Substitutions in a nanobody against a PilZ domain-containing protein

The target was a PilZ domain-containing protein from Methylophaga, possibly a single domain of it: MTGQDYEEKRDFFRMRVNGPVNIKRQDQAEFFHAEGLDLSASGLSLISDETVIEGEILQISIKSHNPELADFVAEAEVVRVQPLDEHPGKFNISVKFTTIY

The starting nanobody, numbered sequentially rather than by an antibody scheme: DVQLVESGGGLVQAGGSLRLSCAASGFTFSKANMYWGRQAPGKGREWVSGIAFVLNMTAYASSVKGRFTISRDNAKNTLYLQMNNLKPEDTALYYCARELVGNFGGGTITIDHWGQGTQVTVSS

Here is the predicted structure of the unmutated complex.
Amino acid sequence: MTGQDYEEKRDFFRMRVNGPVNIKRQDQAEFFHAEGLDLSASGLSLISDETVIEGEILQISIKSHNPELADFVAEAEVVRVQPLDEHPGKFNISVKFTTIY
Amino acid sequence: DVQLVESGGGLVQAGGSLRLSCAASGFTFSKANMYWGRQAPGKGREWVSGIAFVLNMTAYASSVKGRFTISRDNAKNTLYLQMNNLKPEDTALYYCARELVGNFGGGTITIDHWGQGTQVTVSS
């Protein structure tokens, strides 16, 4: 067996964050909220009313709704920022985790 | 060396249940995203379910949602799939899989290791 030769369609099977993602920029004291979209082993994508800069390191957190699990907290690098054509003022942001707490 | 060993398959009548297990070794299981896939005869491999290490978030293919439950036990390095209300179309070889480290959150999942699979056969 030579590996993973079948095609995974982008919209067919996705791991998704079902809730707000809290974001803090390193040079600012205040958090802002984004909507989590796709989640992978190494990062996630977000929809935000605020933009960020590629290469910037963010602190992100996602509240756990399971009392037996701590909140997820990580530092992540911004790897892509794309304005959403159909939603002026909104941005699709992709981040890669750099430190996971 | 990464190993994924599936078990728990078998022959079951439609409407029945099976619980699959995947014993994992050779990596930090608690920090991995893990998946079940399946392949029916004459068809390509398809996704069944996944579980992320982030908050144990889960996802299911629409064809199994509400009938199958993925879970993990990090203390035992074991991934599970509880399959209820089985149907003949669930007949397939079921594979455990680990997501490639370094994959971005962009909707595409890349697997760097598959198990050998366990056969599930559902008779009518």

All structures and outcomes below came from a structural model and are predictions that no experiment has verified.

Round 1 made the substitution N56E in CDR2. Predicted binding to the target was preserved. Asparagine and glutamate both rested against target L69, so this contact seemed indifferent to the added charge. A few contacts dropped away elsewhere at no clear cost. The starting design remained the template, the best design so far and the basis for the next round.

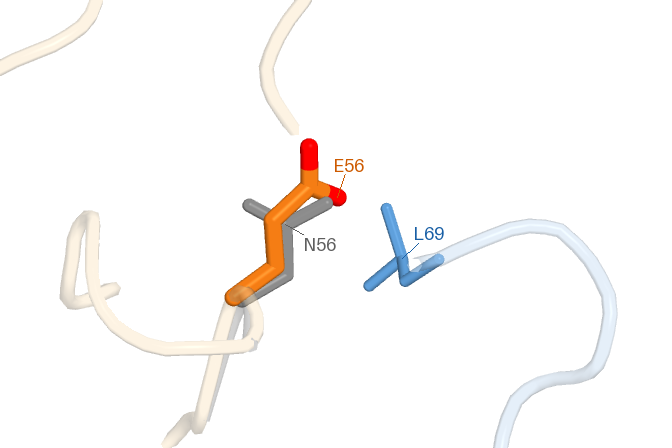
N56E beside target L69, with the old side chain in gray, the new one in orange and target residues in blue. Dashes in these pictures mark polar contacts in a single prediction; the description keeps to bonds found in a majority of the models.

Round 2 paired E99L with G102D in CDR3, and predicted affinity was sharply reduced. In the template, E99 lay against target S40 and A41 and hydrogen-bonded to the A41 backbone, while the backbone of G102 bonded to target S42. A leucine side chain cannot hydrogen-bond, and aspartate restricts a backbone more than glycine does. Either could have mattered, but the model could not place the variant reliably.

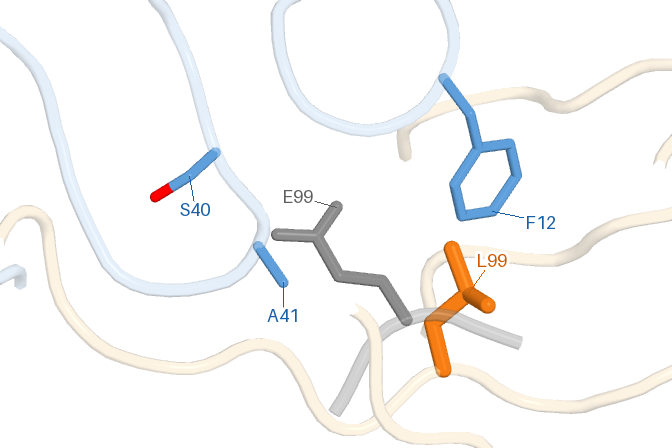
E99L with target F12, S40 and A41.

In round 3, the calculations indicated that L100A in CDR3 favored complex formation. Both leucine and alanine only grazed target A41, and the variant shed a few contacts with target Y6 and F13, so the contacts did not explain the gain. L100A entered the template.

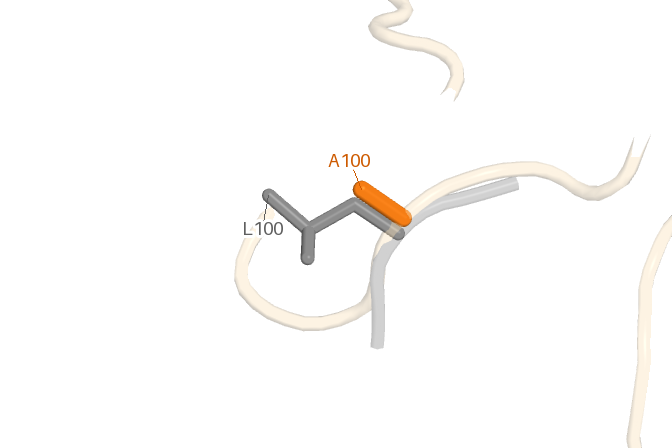
L100A, with no target residue near enough to be drawn.

Round 4 combined K31R in CDR1 with M57I in CDR2: a better predicted binder. K31 had no lasting partner, whereas arginine reached target I100. M57 had touched target V17, and isoleucine touched both V17 and L39, plausibly because a compact, branched side chain suited that hydrophobic patch. Binder N33 and A52 also picked up target M15, and A52 met target L39. Both substitutions were kept, with their separate contributions unknown.

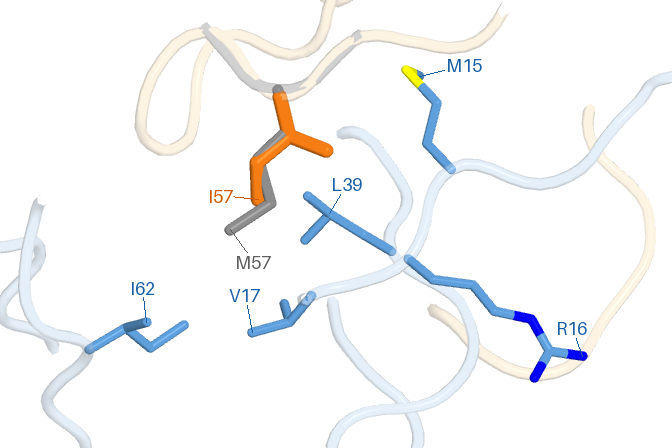
M57I among target M15, R16, V17, L39 and I62.

Round 5 tried Y35W in CDR1 and F53L in CDR2, under which modelled binding was severely impaired. Tryptophan retained the tyrosine's contacts with target F13 and M15. The F53 ring, however, had spanned target A41, F97 and I100, and the smaller leucine held on to none of them. That made F53L the likelier cause, although it was not tested alone.

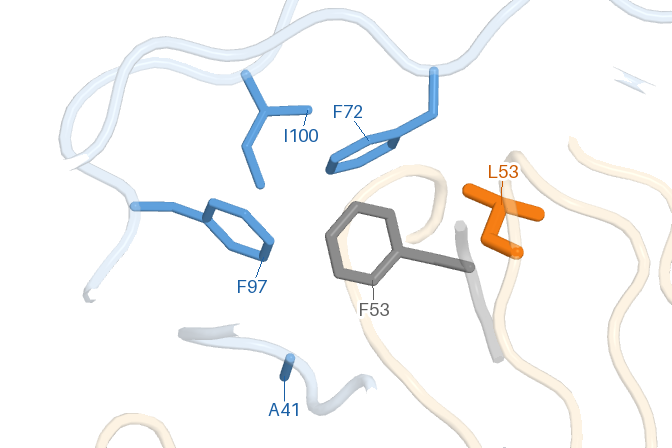
F53L with target A41, F72, F97 and I100.

Round 6 brought back N56E alongside G105A and T110K in CDR3. Predicted affinity afterward was improved. G105 had offered a backbone hydrogen bond to target S40. In a shifted pose, alanine instead nestled against target D38, L39, L44 and S45, and the backbone of binder G106 gained a bond to target R14. E56 stayed on target L69, and position 110 had no steady contact before or after. Since N56E alone had been neutral, the new methyl group filling a small hollow was a reasonable but unproven explanation. All three joined the template.

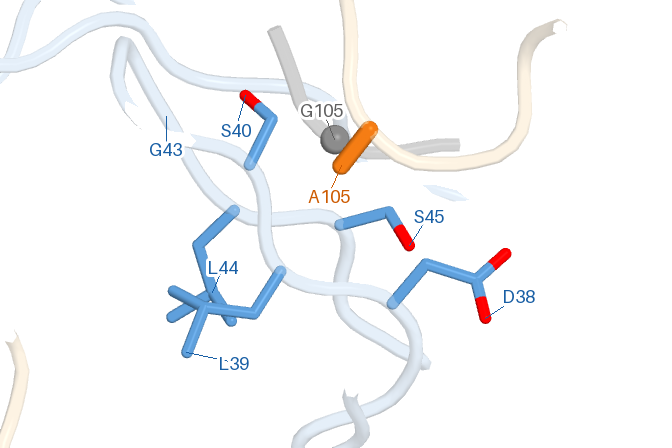
G105A surrounded by target D38, L39, S40, G43, L44 and S45.

Round 7 introduced F104T, A105Q and G107Y, which by our calculations disfavored complex formation. Position 104 traded an aromatic contact with target V79 for a threonine contact with target S42. Glutamine, probably too long for the alanine's site, only brushed target R80. Tyrosine leaned on target R14, but the backbone hydrogen bonds from binder 106 and 107 to that arginine were gone.

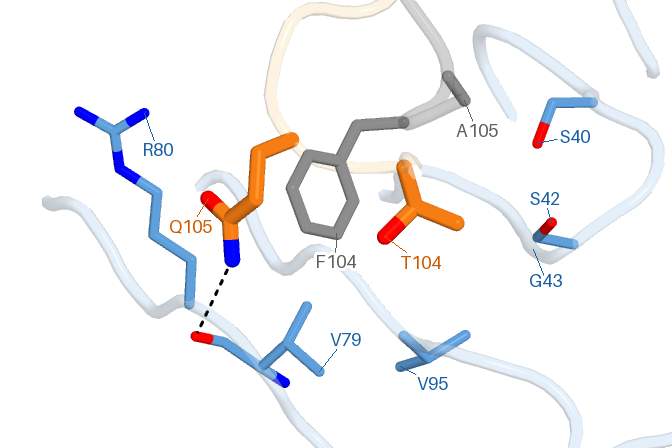
A105Q and F104T near target S40, S42, V79 and R80, with the old binder laid onto the new pose.

Round 8 tested N33R in CDR1 with G107A: a far worse predicted binder. N33 had sat against target M15 and A41. Arginine kept M15, touched target S40, formed a salt bridge with target D38 and hydrogen-bonded to the target L39 backbone. Yet the pose moved, binder V54 lost target L39 and F97, and binder A59 lost M15. Position 107 also swapped its bond to target R14 for a contact with target R10. The new polar interactions apparently did not repay the displaced hydrophobic packing.

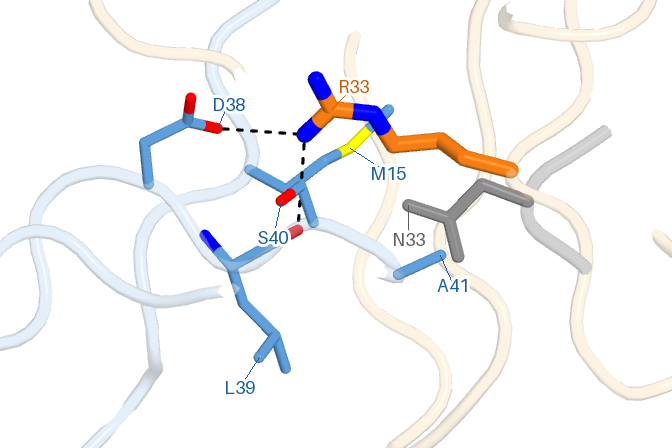
N33R with target M15, D38, L39, S40 and A41.

Round 9 made G107D alone, and binding was predicted to be preserved. The glycine's backbone hydrogen bond to target R14 gave way to a glancing contact, with no salt bridge despite the opposite charges. That particular bond therefore looked dispensable. The template kept its glycine.

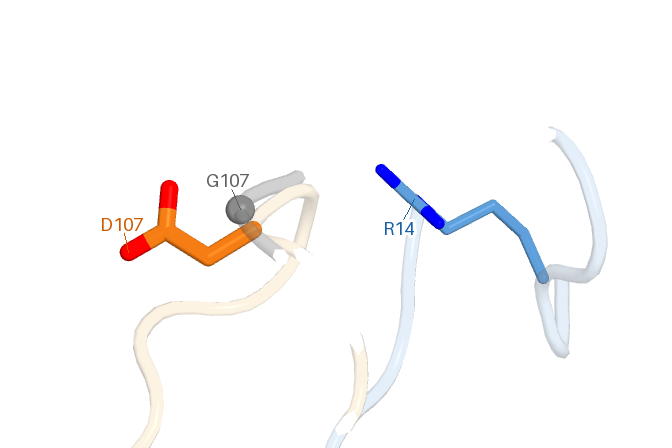
G107D next to target R14.

Round 10 combined N33F, E99Y and A105R, after which computed affinity was greatly reduced. Binder N33 and E99 had both contacted target A41, and A105 had fitted against target D38, L39, L44 and S45. Three bulkier side chains may have crowded this stretch, but no dependable pose emerged to show it.

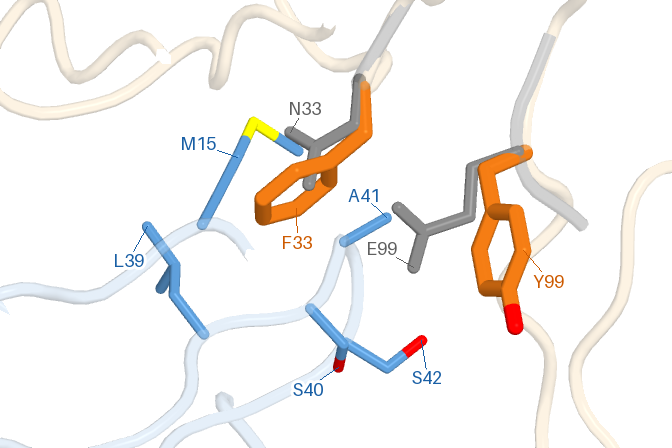
N33F and E99Y near target M15, L39, S40, A41 and S42, with the variant laid onto the template's pose.

For round 11, the calculations indicated that A59Y in CDR2 disfavored the complex. Alanine had touched target F13 and M15. Tyrosine exchanged F13 for target R16 and hydrogen-bonded to its backbone. Meanwhile binder I57 lost target V17 and L39, and binder A105 also lost L39. The large ring seemed to gain its own contacts at the expense of packing elsewhere.

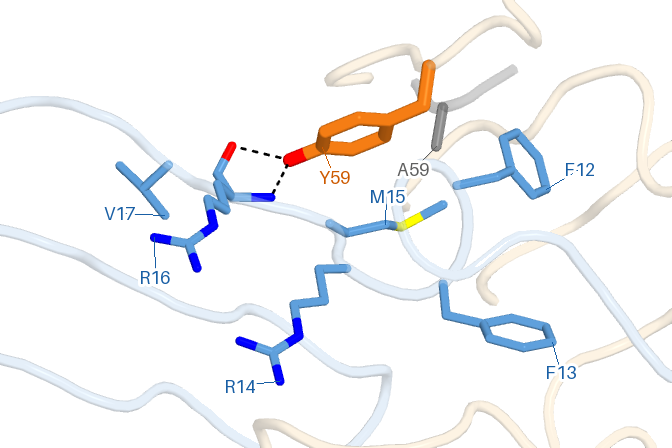
A59Y alongside target F13, R14, M15, R16 and V17.

Round 12 tried F104Y: no real change in predicted binding. The ring stayed on target V79 and added target S94, while binder G106 lost its bond to target R14. The site appeared to have room for a hydroxyl without rewarding it, and F104 stayed in the template.

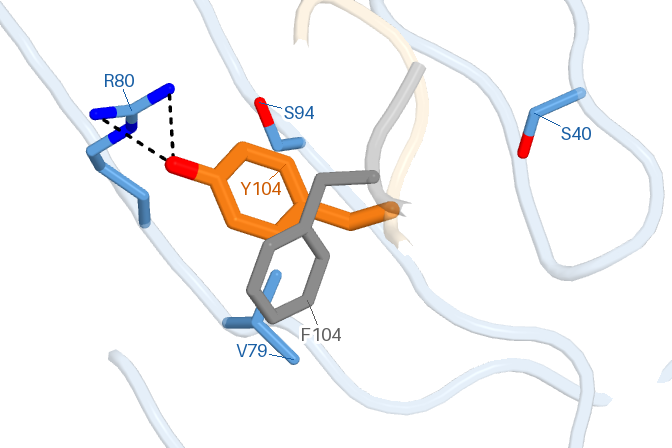
F104Y with target S40, V79, R80 and S94.

Round 13 made L55G in CDR2, and modelled binding was badly impaired. Leucine had lodged among target I62, S64, D71 and F72, whereas glycine scarcely reached target L69. The pose shifted, separating binder N33 from target M15 and A41, and binder V54 from target F97. New hydrogen bonds from binder E56 to target S64 and the H65 backbone did not compensate. As a lone substitution, this was good evidence that L55 served as a hydrophobic anchor.

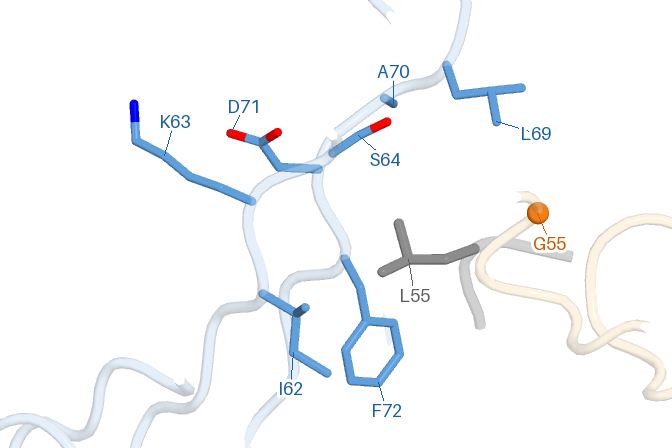
L55G among target I62, S64, L69, D71 and F72.

Round 14 put V54F, L55F and I57M into CDR2. Expected affinity fell steeply. In the template, V54 contacted target L39, F72 and F97, L55 lay by target I62 and F72, and I57 covered target V17 and L39. The variant had no trustworthy placement. All three replacements were still hydrophobic, which suggested that size and shape mattered here too.

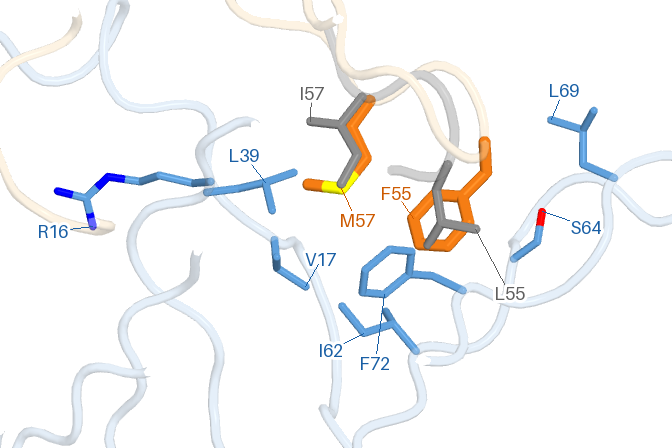
L55F and I57M with target V17, L39, I62, S64, L69 and F72.

Round 15 introduced R31K, I51W and G106S, which were calculated to strongly disfavor complex formation. R31 had lain against target I100 and hydrogen-bonded to its backbone, and lysine did neither despite having the same charge. Serine lost the glycine's backbone bond to target R14 and only skimmed target D38. Position 51 remained marginal to target M15, though tryptophan could have disturbed its own loop. Binder N33 and A52 also lost M15, and E99 lost its packing against target A41. No single substitution could be blamed.

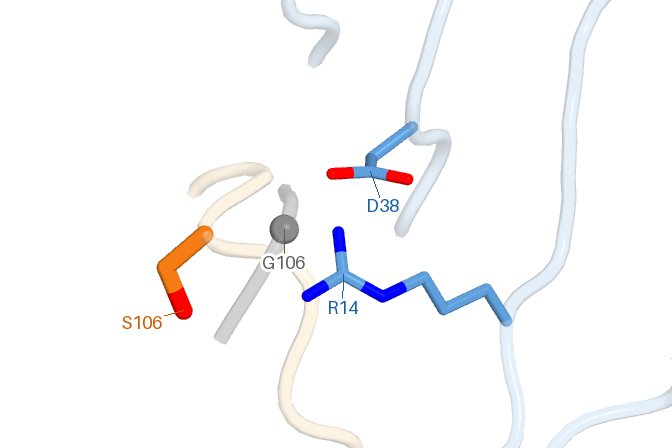
G106S with target R14 and D38.

Round 16 combined Y35W, T58W and A59E: essentially no change in predicted binding. Tryptophan at 35 again held target F13 and M15, strengthening the suspicion against F53L in round 5. Position 58 gave up only a faint contact with M15. Glutamate at 59 merely grazed target R14 and M15, but binder A61 picked up target F13, perhaps offsetting the lost alanine packing. The template stayed as it was.

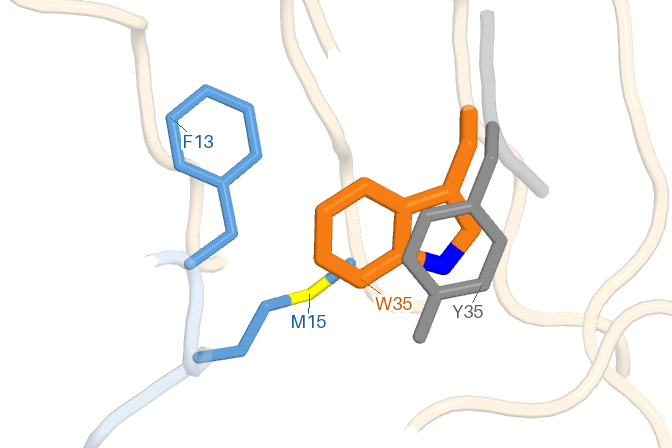
Y35W against target F13 and M15.

The best design overall was the template from round 6, carrying K31R, N56E, M57I, L100A, G105A and T110K. It had a confidently modelled interface and was predicted to bind far better than the starting nanobody.

Its sequence: DVQLVESGGGLVQAGGSLRLSCAASGFTFSRANMYWGRQAPGKGREWVSGIAFVLEITAYASSVKGRFTISRDNAKNTLYLQMNNLKPEDTALYYCAREAVGNFAGGTIKIDHWGQGTQVTVSS

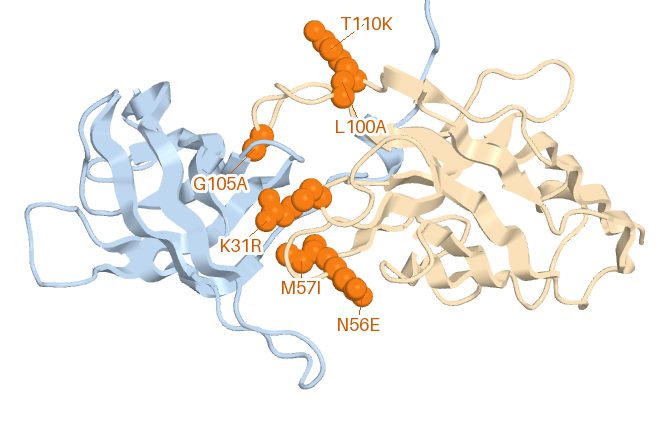
The whole final complex, with the target in pale blue, the binder in pale orange and the side chains that differ from the start as orange spheres.

Taken together, the predictions favored a closely fitted hydrophobic CDR2. That meant an aromatic ring at binder 53 against target A41, F97 and I100, valine at 54, leucine at 55 against target I62 and F72, and isoleucine at 57 on target V17 and L39. In CDR1 they favored arginine at 31 reaching target I100, a compact asparagine at 33, and an aromatic at 35 over target F13 and M15. In CDR3, the preferred design held target S40 to S42 through E99 and backbone hydrogen bonds, with alanines at 100 and 105, an aromatic at 104 on target V79, and glycine at 106. Many of these preferences rested on grouped substitutions and were less certain than those at 55 and 100.

Binder positions 56 and 107 tolerated an acidic side chain. The predictions argued against shrinking 53 or 55, placing tyrosine at 59, or adding bulk at 33, 54, 55, 99 or beyond alanine at 105. Where a new hydrogen bond or salt bridge came at the cost of hydrophobic packing around target L39 and F97, as with arginine at 33 or tyrosine at 59, they favored keeping the packing.